# Shaping a minibinder against a Nocardia YCII-related protein

The target is a YCII-related domain-containing protein from Nocardia, possibly just one domain of it.

Target sequence: MAHLMYFKKIRDELTEVEYLWGPSREQLDSSLVIDKRTFAALPGPPDSPAGQIILRARRGSEWPEVGVIAS

Starting binder: SIFDFLGSNVFFVKDADDEGIYEGEIYEYDKDGNIIYEADATINLSAFTKLDETVTFKGKTFEVWKLNTDDPDENYYLFVEIN

Backbone model:
């Protein structure tokens, strides 16, 4: 069974960035914060989009505004 | 035609890599053909099942794939460009 995960940036500051995430565009009921210097995520549950967000940011030099992961 | 799929979330992608992973931008369209969502995406093709259909859109031909889901209200489609 496939899984969709949506995320949306809601804060982008000098040292950290914050995302809402969830199973649909309309159900972004979880949040996470990523430290831009260490790439540590809090909270860091294993099913969050944090790892993919970090990979995209490191590859593209920008923290993505919105995204989707299908796995 | 593509209009048979509008009203469901539809993602447009180009070629996936050798592992079946697409990384790039995607778009979702409403019933009138307007873009309602544009996002960065990481798409594993194994999350979808290929349908025996193709569509033509803006001069390109796409294979149609449907999201594997047990939720009957979750109708997502992936259009994979073929050329």
């Amino acid at each position: 069974m496939a899984h969709l995960m949506y995320f949306k940036k809601i804060r982008d500051e000098l040292t950290e960035v914050e995302y809402l995430w969830g199973p649909s565009r309309e159900q972004l009921d979880s949040s996470l914060v990523i430290d831009k210097r260490t790439f540590a995520a809090l909270p860091g549950p294993p099913d969050s989009p944090a790892g993919q967000i970090i990979l995209r940011a490191r590859r593209g030099s920008e923290w993505p505004e919105v995204g989707v992961i299908a796995s | 035609s593509i209009f048979d799929f509008l009203g469901s979330n539809v993602f447009f992608v180009k070629d996936a890599d050798d592992e079946g992973i697409y990384e790039g931008e995607i778009y979702e369209y409403d019933k009138d053909g307007n873009i309602i969502y544009e996002a960065d995406a990481t798409i594993n093709l194994s999350a979808f099942t290929k349908l025996d259909e193709t569509v033509t859109f803006k001069g390109k031909t796409f294979e149609v794939w449907k999201l594997n889901t047990d939720d009957p209200d979750e109708n997502y489609y992936l259009f994979v460009e073929i050329n």

All structures and effects on binding here come from computational prediction, not from measurement.

## The pairing strand and its flanks

Step 1 makes three swaps in the starting binder: I36E, A41W and N68W. Ile36 grazes target Arg25, Ala41 grazes target Arg56 and Val68, and Asn68 hydrogen-bonds backbone to backbone with target Ala2. The predicted loss is large, and the binder cannot be placed reliably. Ala41 lies in the strand that pairs with the target, where tryptophan may be too bulky, though the other swaps could share the blame.

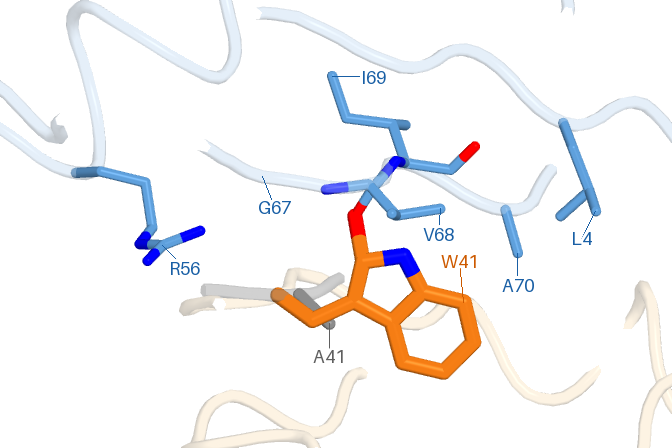
A41W, with the old side chain gray, the new one orange, and target residues including Arg56, Val68 and Ala70 blue. Only one of the repeated predictions is pictured each time, with dashes for its possible hydrogen bonds; a bond that most other predictions lack is treated as absent in the text.

Step 2 tries D40E and Y76E. Asp40 rests against target Arg56 and pairs with the backbone of target Val66 and Val68, while Tyr76 touches target Leu4. The prediction hardly moves. Glu40 keeps the pairing and adds a salt bridge to Arg56, and Glu76 still reaches Leu4. An extra ion pair need not improve a design.

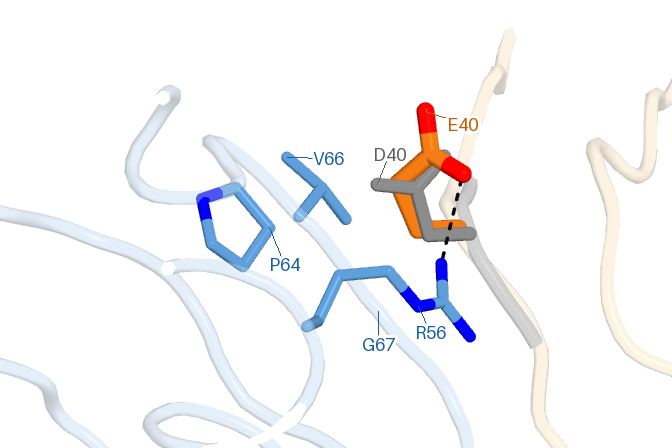
D40E beside target Arg56, Pro64, Val66 and Gly67.

Step 3 combines I36F, A41L and I43V along the pairing strand. Ile36 and Ala41 only skim the target, whereas Ile43 lies against target Ala70. The variant comes out far behind in the prediction, with no dependable binding arrangement. Crowding at position 41 is again a plausible cause.

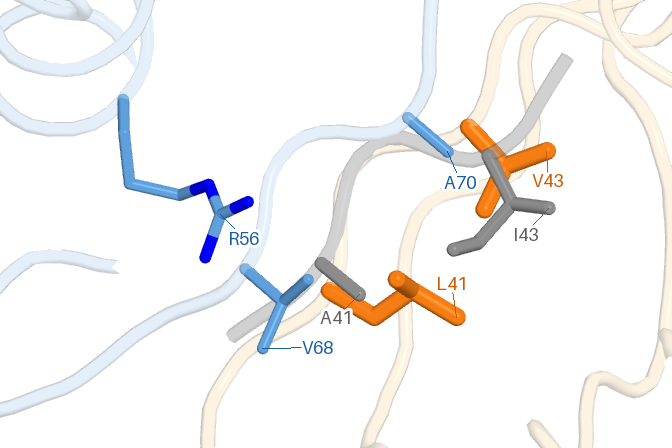
A41L and I43V near target Arg56, Val68 and Ala70.

Step 4 introduces F48L and L67F. Phe48 contacts target Ala70, and Leu67 covers target Ala2 and Leu4. The predicted effect is neutral. Leu48 loses steady contact, but Phe67 extends to Ala70 and binder Ala47 picks up target Ala2, so the changes may offset each other.

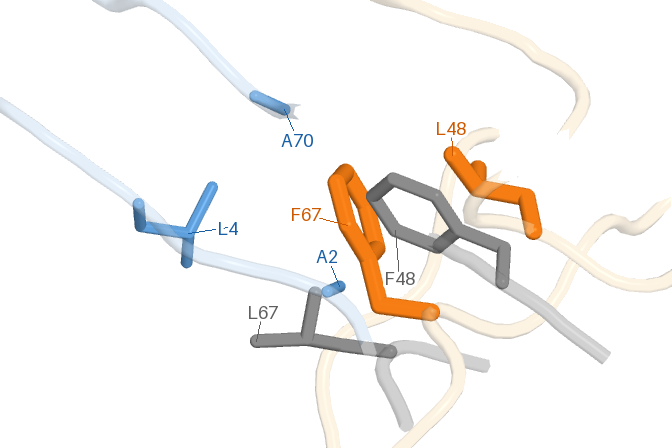
L67F and F48L around target Ala2, Leu4 and Ala70.

In step 5, E28T and F48Y replace the glutamate that forms a salt bridge with target Arg25 and the phenylalanine on target Ala70. The pair is computed to be unfavorable, and the complex becomes uncertain. Threonine cannot supply the lost charge, and tyrosine brings a hydroxyl to a nonpolar contact; either could matter.

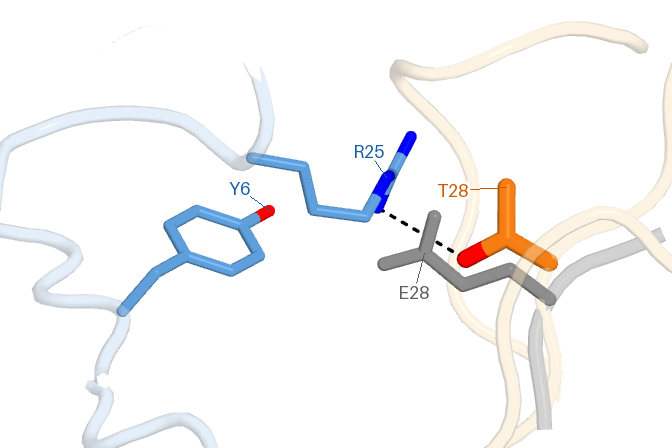
E28T next to target Tyr6 and Arg25.

Step 6 applies E28D, A39L and D70E. Glu28 pairs with target Arg25, Ala39 sits against target Val66 and Gly67, and loop residue Asp70 touches target Met1. A large predicted loss follows, without a trustworthy placement. Aspartate may fall short of the arginine, or leucine may push the paired strands apart.

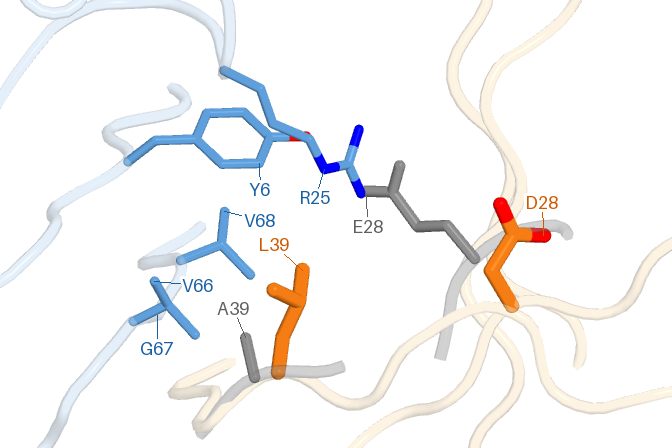
A39L and E28D with target Arg25, Val66 and Gly67.

Step 7 tests I36Y and D40F, at the binder's faint contact with target Arg25 and its firmer one with target Arg56. The predicted effect is negative, and no clear docking emerges. Since glutamate was tolerated at position 40, an acid may suit the neighboring arginine better than a ring does, although Tyr36 could also contribute.

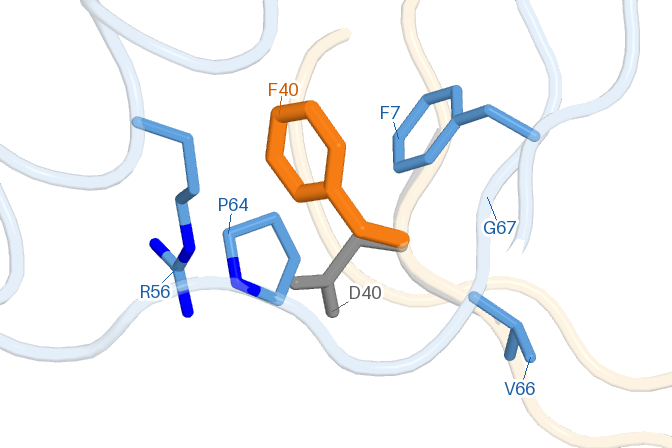
D40F among target Phe7, Arg56, Pro64 and Val66.

Step 8 brings T42I and Y76H. Thr42 hydrogen-bonds to Gln52 and Arg56 on the target's helix, and Tyr76 meets target Leu4. The variant comes out level in the prediction. Ile42 trades those hydrogen bonds for packing against target Gln52 and Ile69, perhaps an even exchange, and retains its backbone pairing with target Val68 and Ala70. His76 keeps the Leu4 contact.

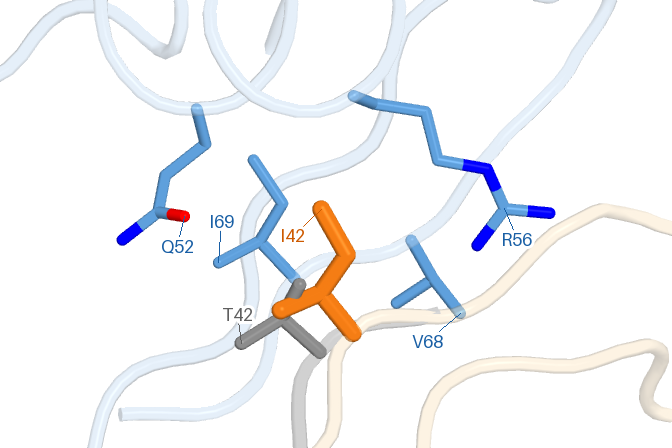
T42I facing target Gln52, Arg56, Val68 and Ile69.

Step 9 pairs N9D with F48R. Asn9 has no lasting target contact, while Phe48 leans on target Ala70. This is computed to be strongly unfavorable, leaving the binder's position unresolved. Position 48 has accepted leucine, but variants with tyrosine or arginine fall behind, which suggests a nonpolar preference without isolating it. The starting design is still the current lead.

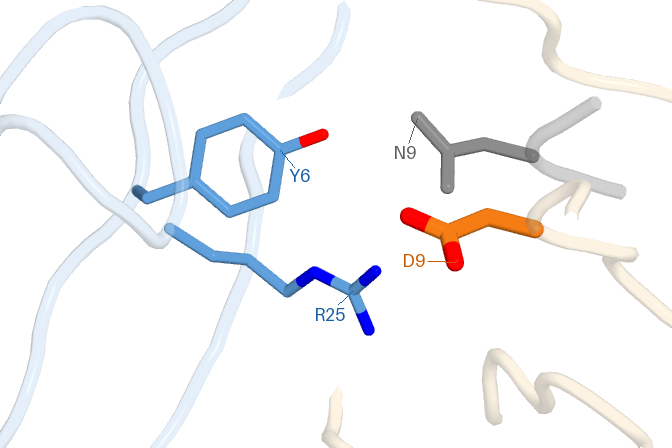
N9D with target Tyr6 and Arg25.

## The target's helix and neighboring strand

Step 10 makes I26Y, T42I and E63D. Ile26 touches target Val68, Thr42 bonds to target Gln52 and Arg56, and Glu63 has no steady partner on the target. The predicted gain is large, and this design becomes the current lead.

Tyr26 stays on Val68, Ile42 nestles against target Phe7, Gln52 and Ile69, and Asp63 remains out of contact. Binder Phe11 now reaches target Val68 and Ala70, and binder Glu23 reaches target Arg56. Meanwhile, binder Tyr37 and Ile43 stop packing against target Tyr6 and Ala70, respectively. Better nonpolar packing is a likely explanation. T42I brought no gain in step 8, so its value may depend on the swaps that accompany it.

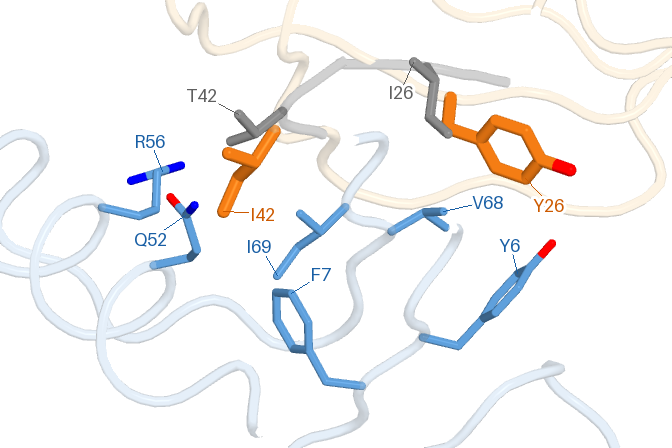
T42I and I26Y amid target Phe7, Gln52, Val68 and Ile69.

Step 11 tries Y26I, E28Q and I42T on the new lead. Tyr26 covers target Val68, Glu28 pairs with target Arg25, and Ile42 contacts target Phe7, Gln52 and Ile69. The prediction puts this variant far behind. Ile26 still meets Val68, but Gln28 offers Arg25 only a hydrogen bond, and Thr42 loses Phe7 and Gln52. Undoing much of the previous step while removing a charge probably explains the drop.

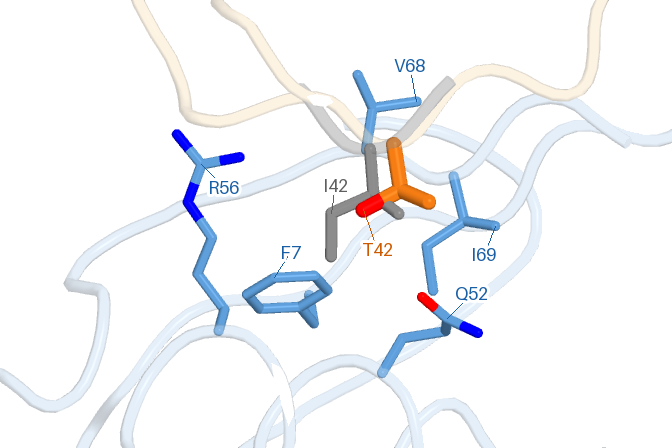
I42T near target Phe7, Gln52, Arg56 and Ile69.

Step 12 combines F11R, Y37W and D40M. Phe11 lies over target Val68 and Ala70, Tyr37 rests on target Arg25, and Asp40 in this lead forms a salt bridge with target Arg56. The predicted effect is strongly negative. Arg11 leaves the nonpolar patch to hydrogen-bond with target Tyr6, Trp37 spreads onto target Tyr6, Val66 and Gly67, and Met40 touches target Arg56 and Pro64. These added contacts apparently cannot make up for the lost phenyl ring and salt bridge.

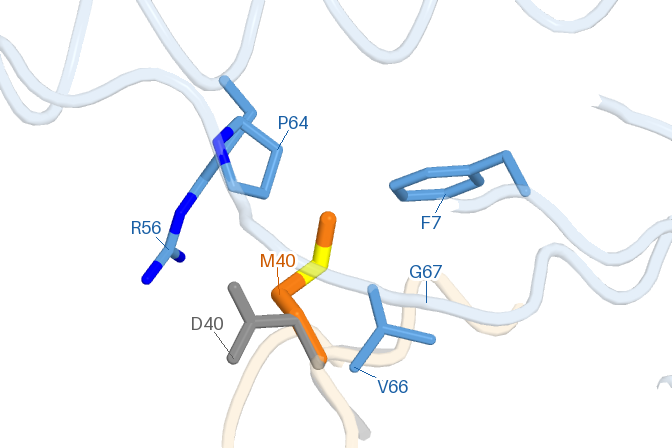
D40M alongside target Arg56, Pro64 and Val66.

Step 13 revisits E28D and A39L, at the salt bridge to target Arg25 and the close contact with target Val66 and Gly67. The result is a large predicted loss with no reliable complex. It echoes step 6 without D70E, pointing to the shorter acid, the bulkier residue at 39, or both.

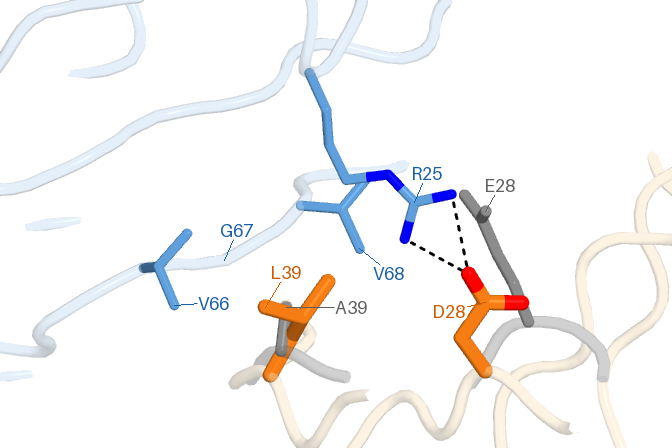
A39L and E28D beside target Arg25, Val66, Gly67 and Val68.

Step 14 introduces E23D and I42T. Glu23 forms salt bridges with target Arg56 and Arg59, and Ile42 sits among target Phe7, Gln52 and Ile69. The variant comes out behind in the prediction. Asp23 reaches only Arg59, while Thr42 hydrogen-bonds to Arg56 and keeps Ile69 but gives up its other packing. Binder Asp40 also loses its backbone bond to target Val66. Both smaller side chains seem to fill this region less well.

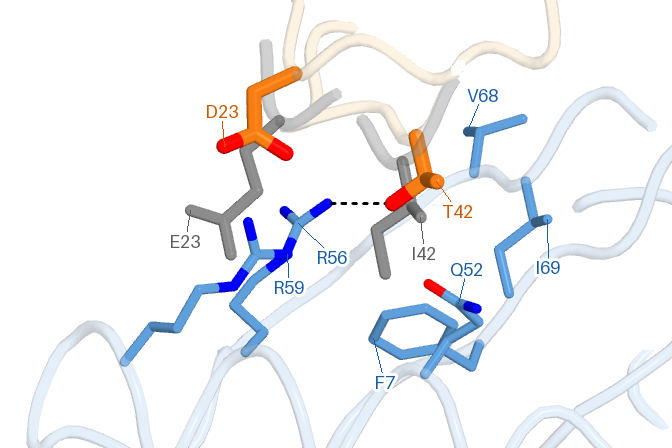
I42T and E23D with target Phe7, Gln52, Arg56, Arg59 and Ile69.

Step 15 applies E23L and Y76H. Glu23 engages target Arg56 and Arg59, while Tyr76 touches target Leu4 and hydrogen-bonds to target Tyr6. The predicted effect is positive, and both swaps join the current lead.

Leu23 lies against both arginines, and His76 retains only Leu4. Binder Asp17 takes up a salt bridge with Arg59, and binder Ile42 and Ala47 gain contacts with target Arg56 and Ala70, respectively. Arginine has a hydrocarbon stem beneath its charged tip, so leucine may cover the stems while nearby acids satisfy the charges. The share due to His76 is not isolated.

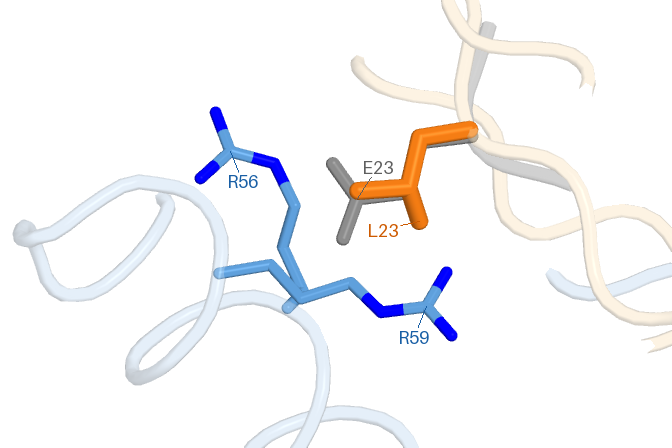
E23L against target Arg56 and Arg59.

## The sheet face and the rim

Step 16 tests F11Y and A41Y. Phe11 now contacts target Leu4, Val68 and Ala70, and Ala41 just brushes Val68. The pair is computed to be highly unfavorable, with no convincing placement. Every variant that enlarges position 41 has fallen far behind, suggesting little room there, although other swaps were always present. Burying the hydroxyl of Tyr11 could also be costly.

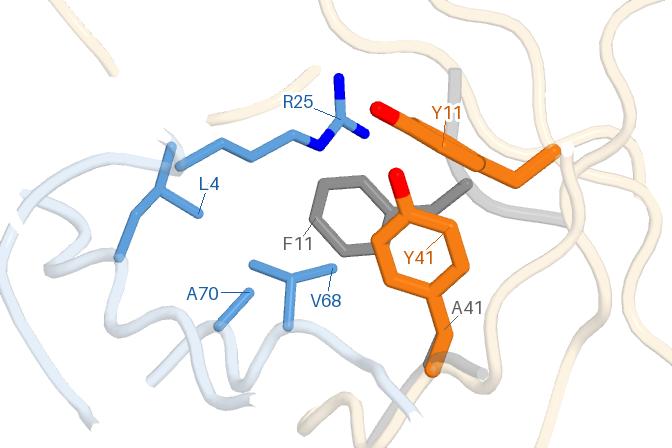
F11Y and A41Y near target Leu4, Val68 and Ala70.

In step 17, I43V and T69S each trim away a methyl group. Ile43 by now only grazes target Ala70, as loop residue Thr69 does target Met1. There is a predicted gain, and the current lead takes on both swaps. The new side chains touch just as lightly, so the contacts do not explain it. The result does make I43V a less likely cause of the loss in step 3.

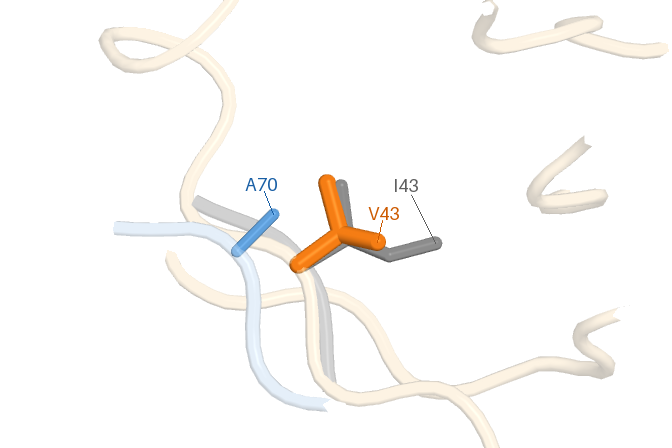
I43V beside target Ala70.

Step 18 tries F62Y and L67M. Phe62 has no regular contact with the target, and Leu67 covers target Ala2 and Leu4. The prediction is essentially unchanged, so neither swap is kept. Tyr62 stays off the interface and Met67 preserves both contacts. Together with step 4, this suggests that position 67 accepts several sizable nonpolar side chains.

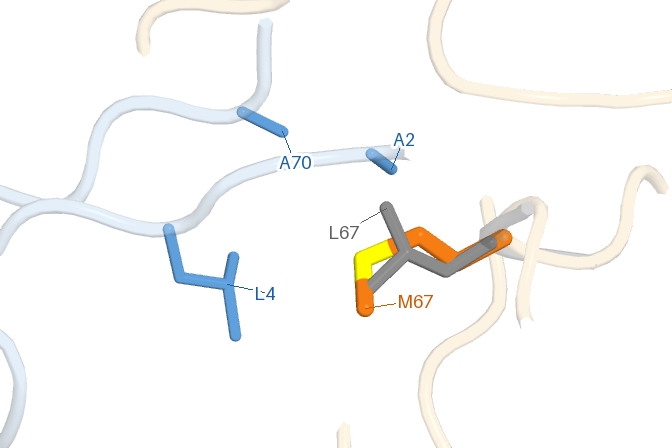
L67M with target Ala2, Leu4 and Ala70.

Step 19 makes F12A in the binder's first strand and K31E in a loop, where neither original residue steadily touches the target. The predicted loss is large. The replacements make no steady contact either, so the interface offers no direct explanation. Removing a large ring next to binder Phe11 might disturb the supporting fold, though the charge reversal cannot be excluded.

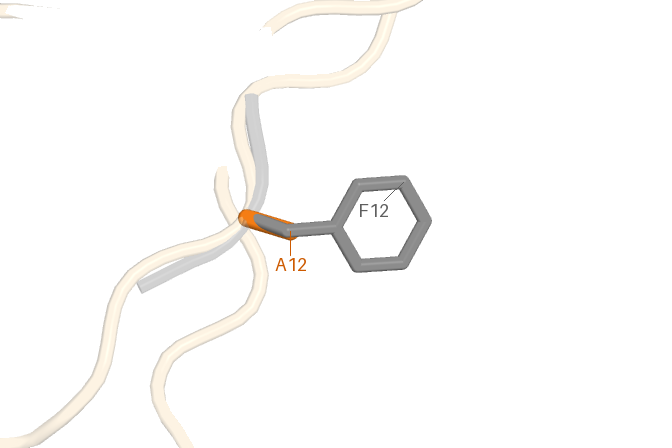
F12A, with no target residue close enough to be drawn.

## The interface as a whole

The best design is the lead from step 17, far ahead of the start in the prediction. It carries E23L, I26Y, T42I, I43V, E63D, T69S and Y76H.

Final sequence: SIFDFLGSNVFFVKDADDEGIYLGEYYEYDKDGNIIYEADAIVNLSAFTKLDETVTFKGKTFDVWKLNSDDPDENHYLFVEIN

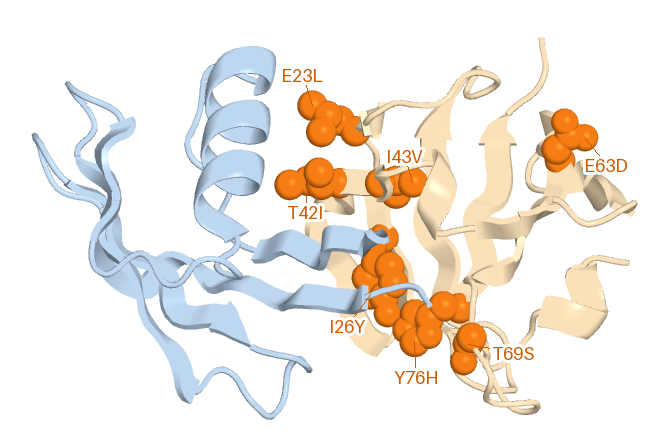
The final complex, with the target pale blue, the binder pale orange, and side chains that differ from the start as orange spheres.

The predictions favor a binder strand that pairs, through the backbones of positions 40, 42 and 44, with target Val66, Val68 and Ala70. Along it they favor small residues at 39 and 41, an acid at 40 for target Arg56, and isoleucine at 42 reaching target Phe7, Gln52 and Ile69.

Around that strand, the favored surface is largely nonpolar. Binder Phe11, Tyr26, Phe48 and Leu67 cover the target's Ala2, Leu4, Val68 and Ala70, while binder Ile21 and Leu23 lie along its helix. Binder Glu28 supplies a long acidic side chain for target Arg25, with binder Tyr37 packed alongside. Positions 67 and 76 appear to allow some variety.

The predictions disfavor designs with bulk at 39 or 41, added polarity at 11 or 48, a shorter or neutral residue at 28, or no acid at 40. They also caution against treating residues outside the interface as free to change. Because the swaps always came in groups, each of these preferences remains an inference.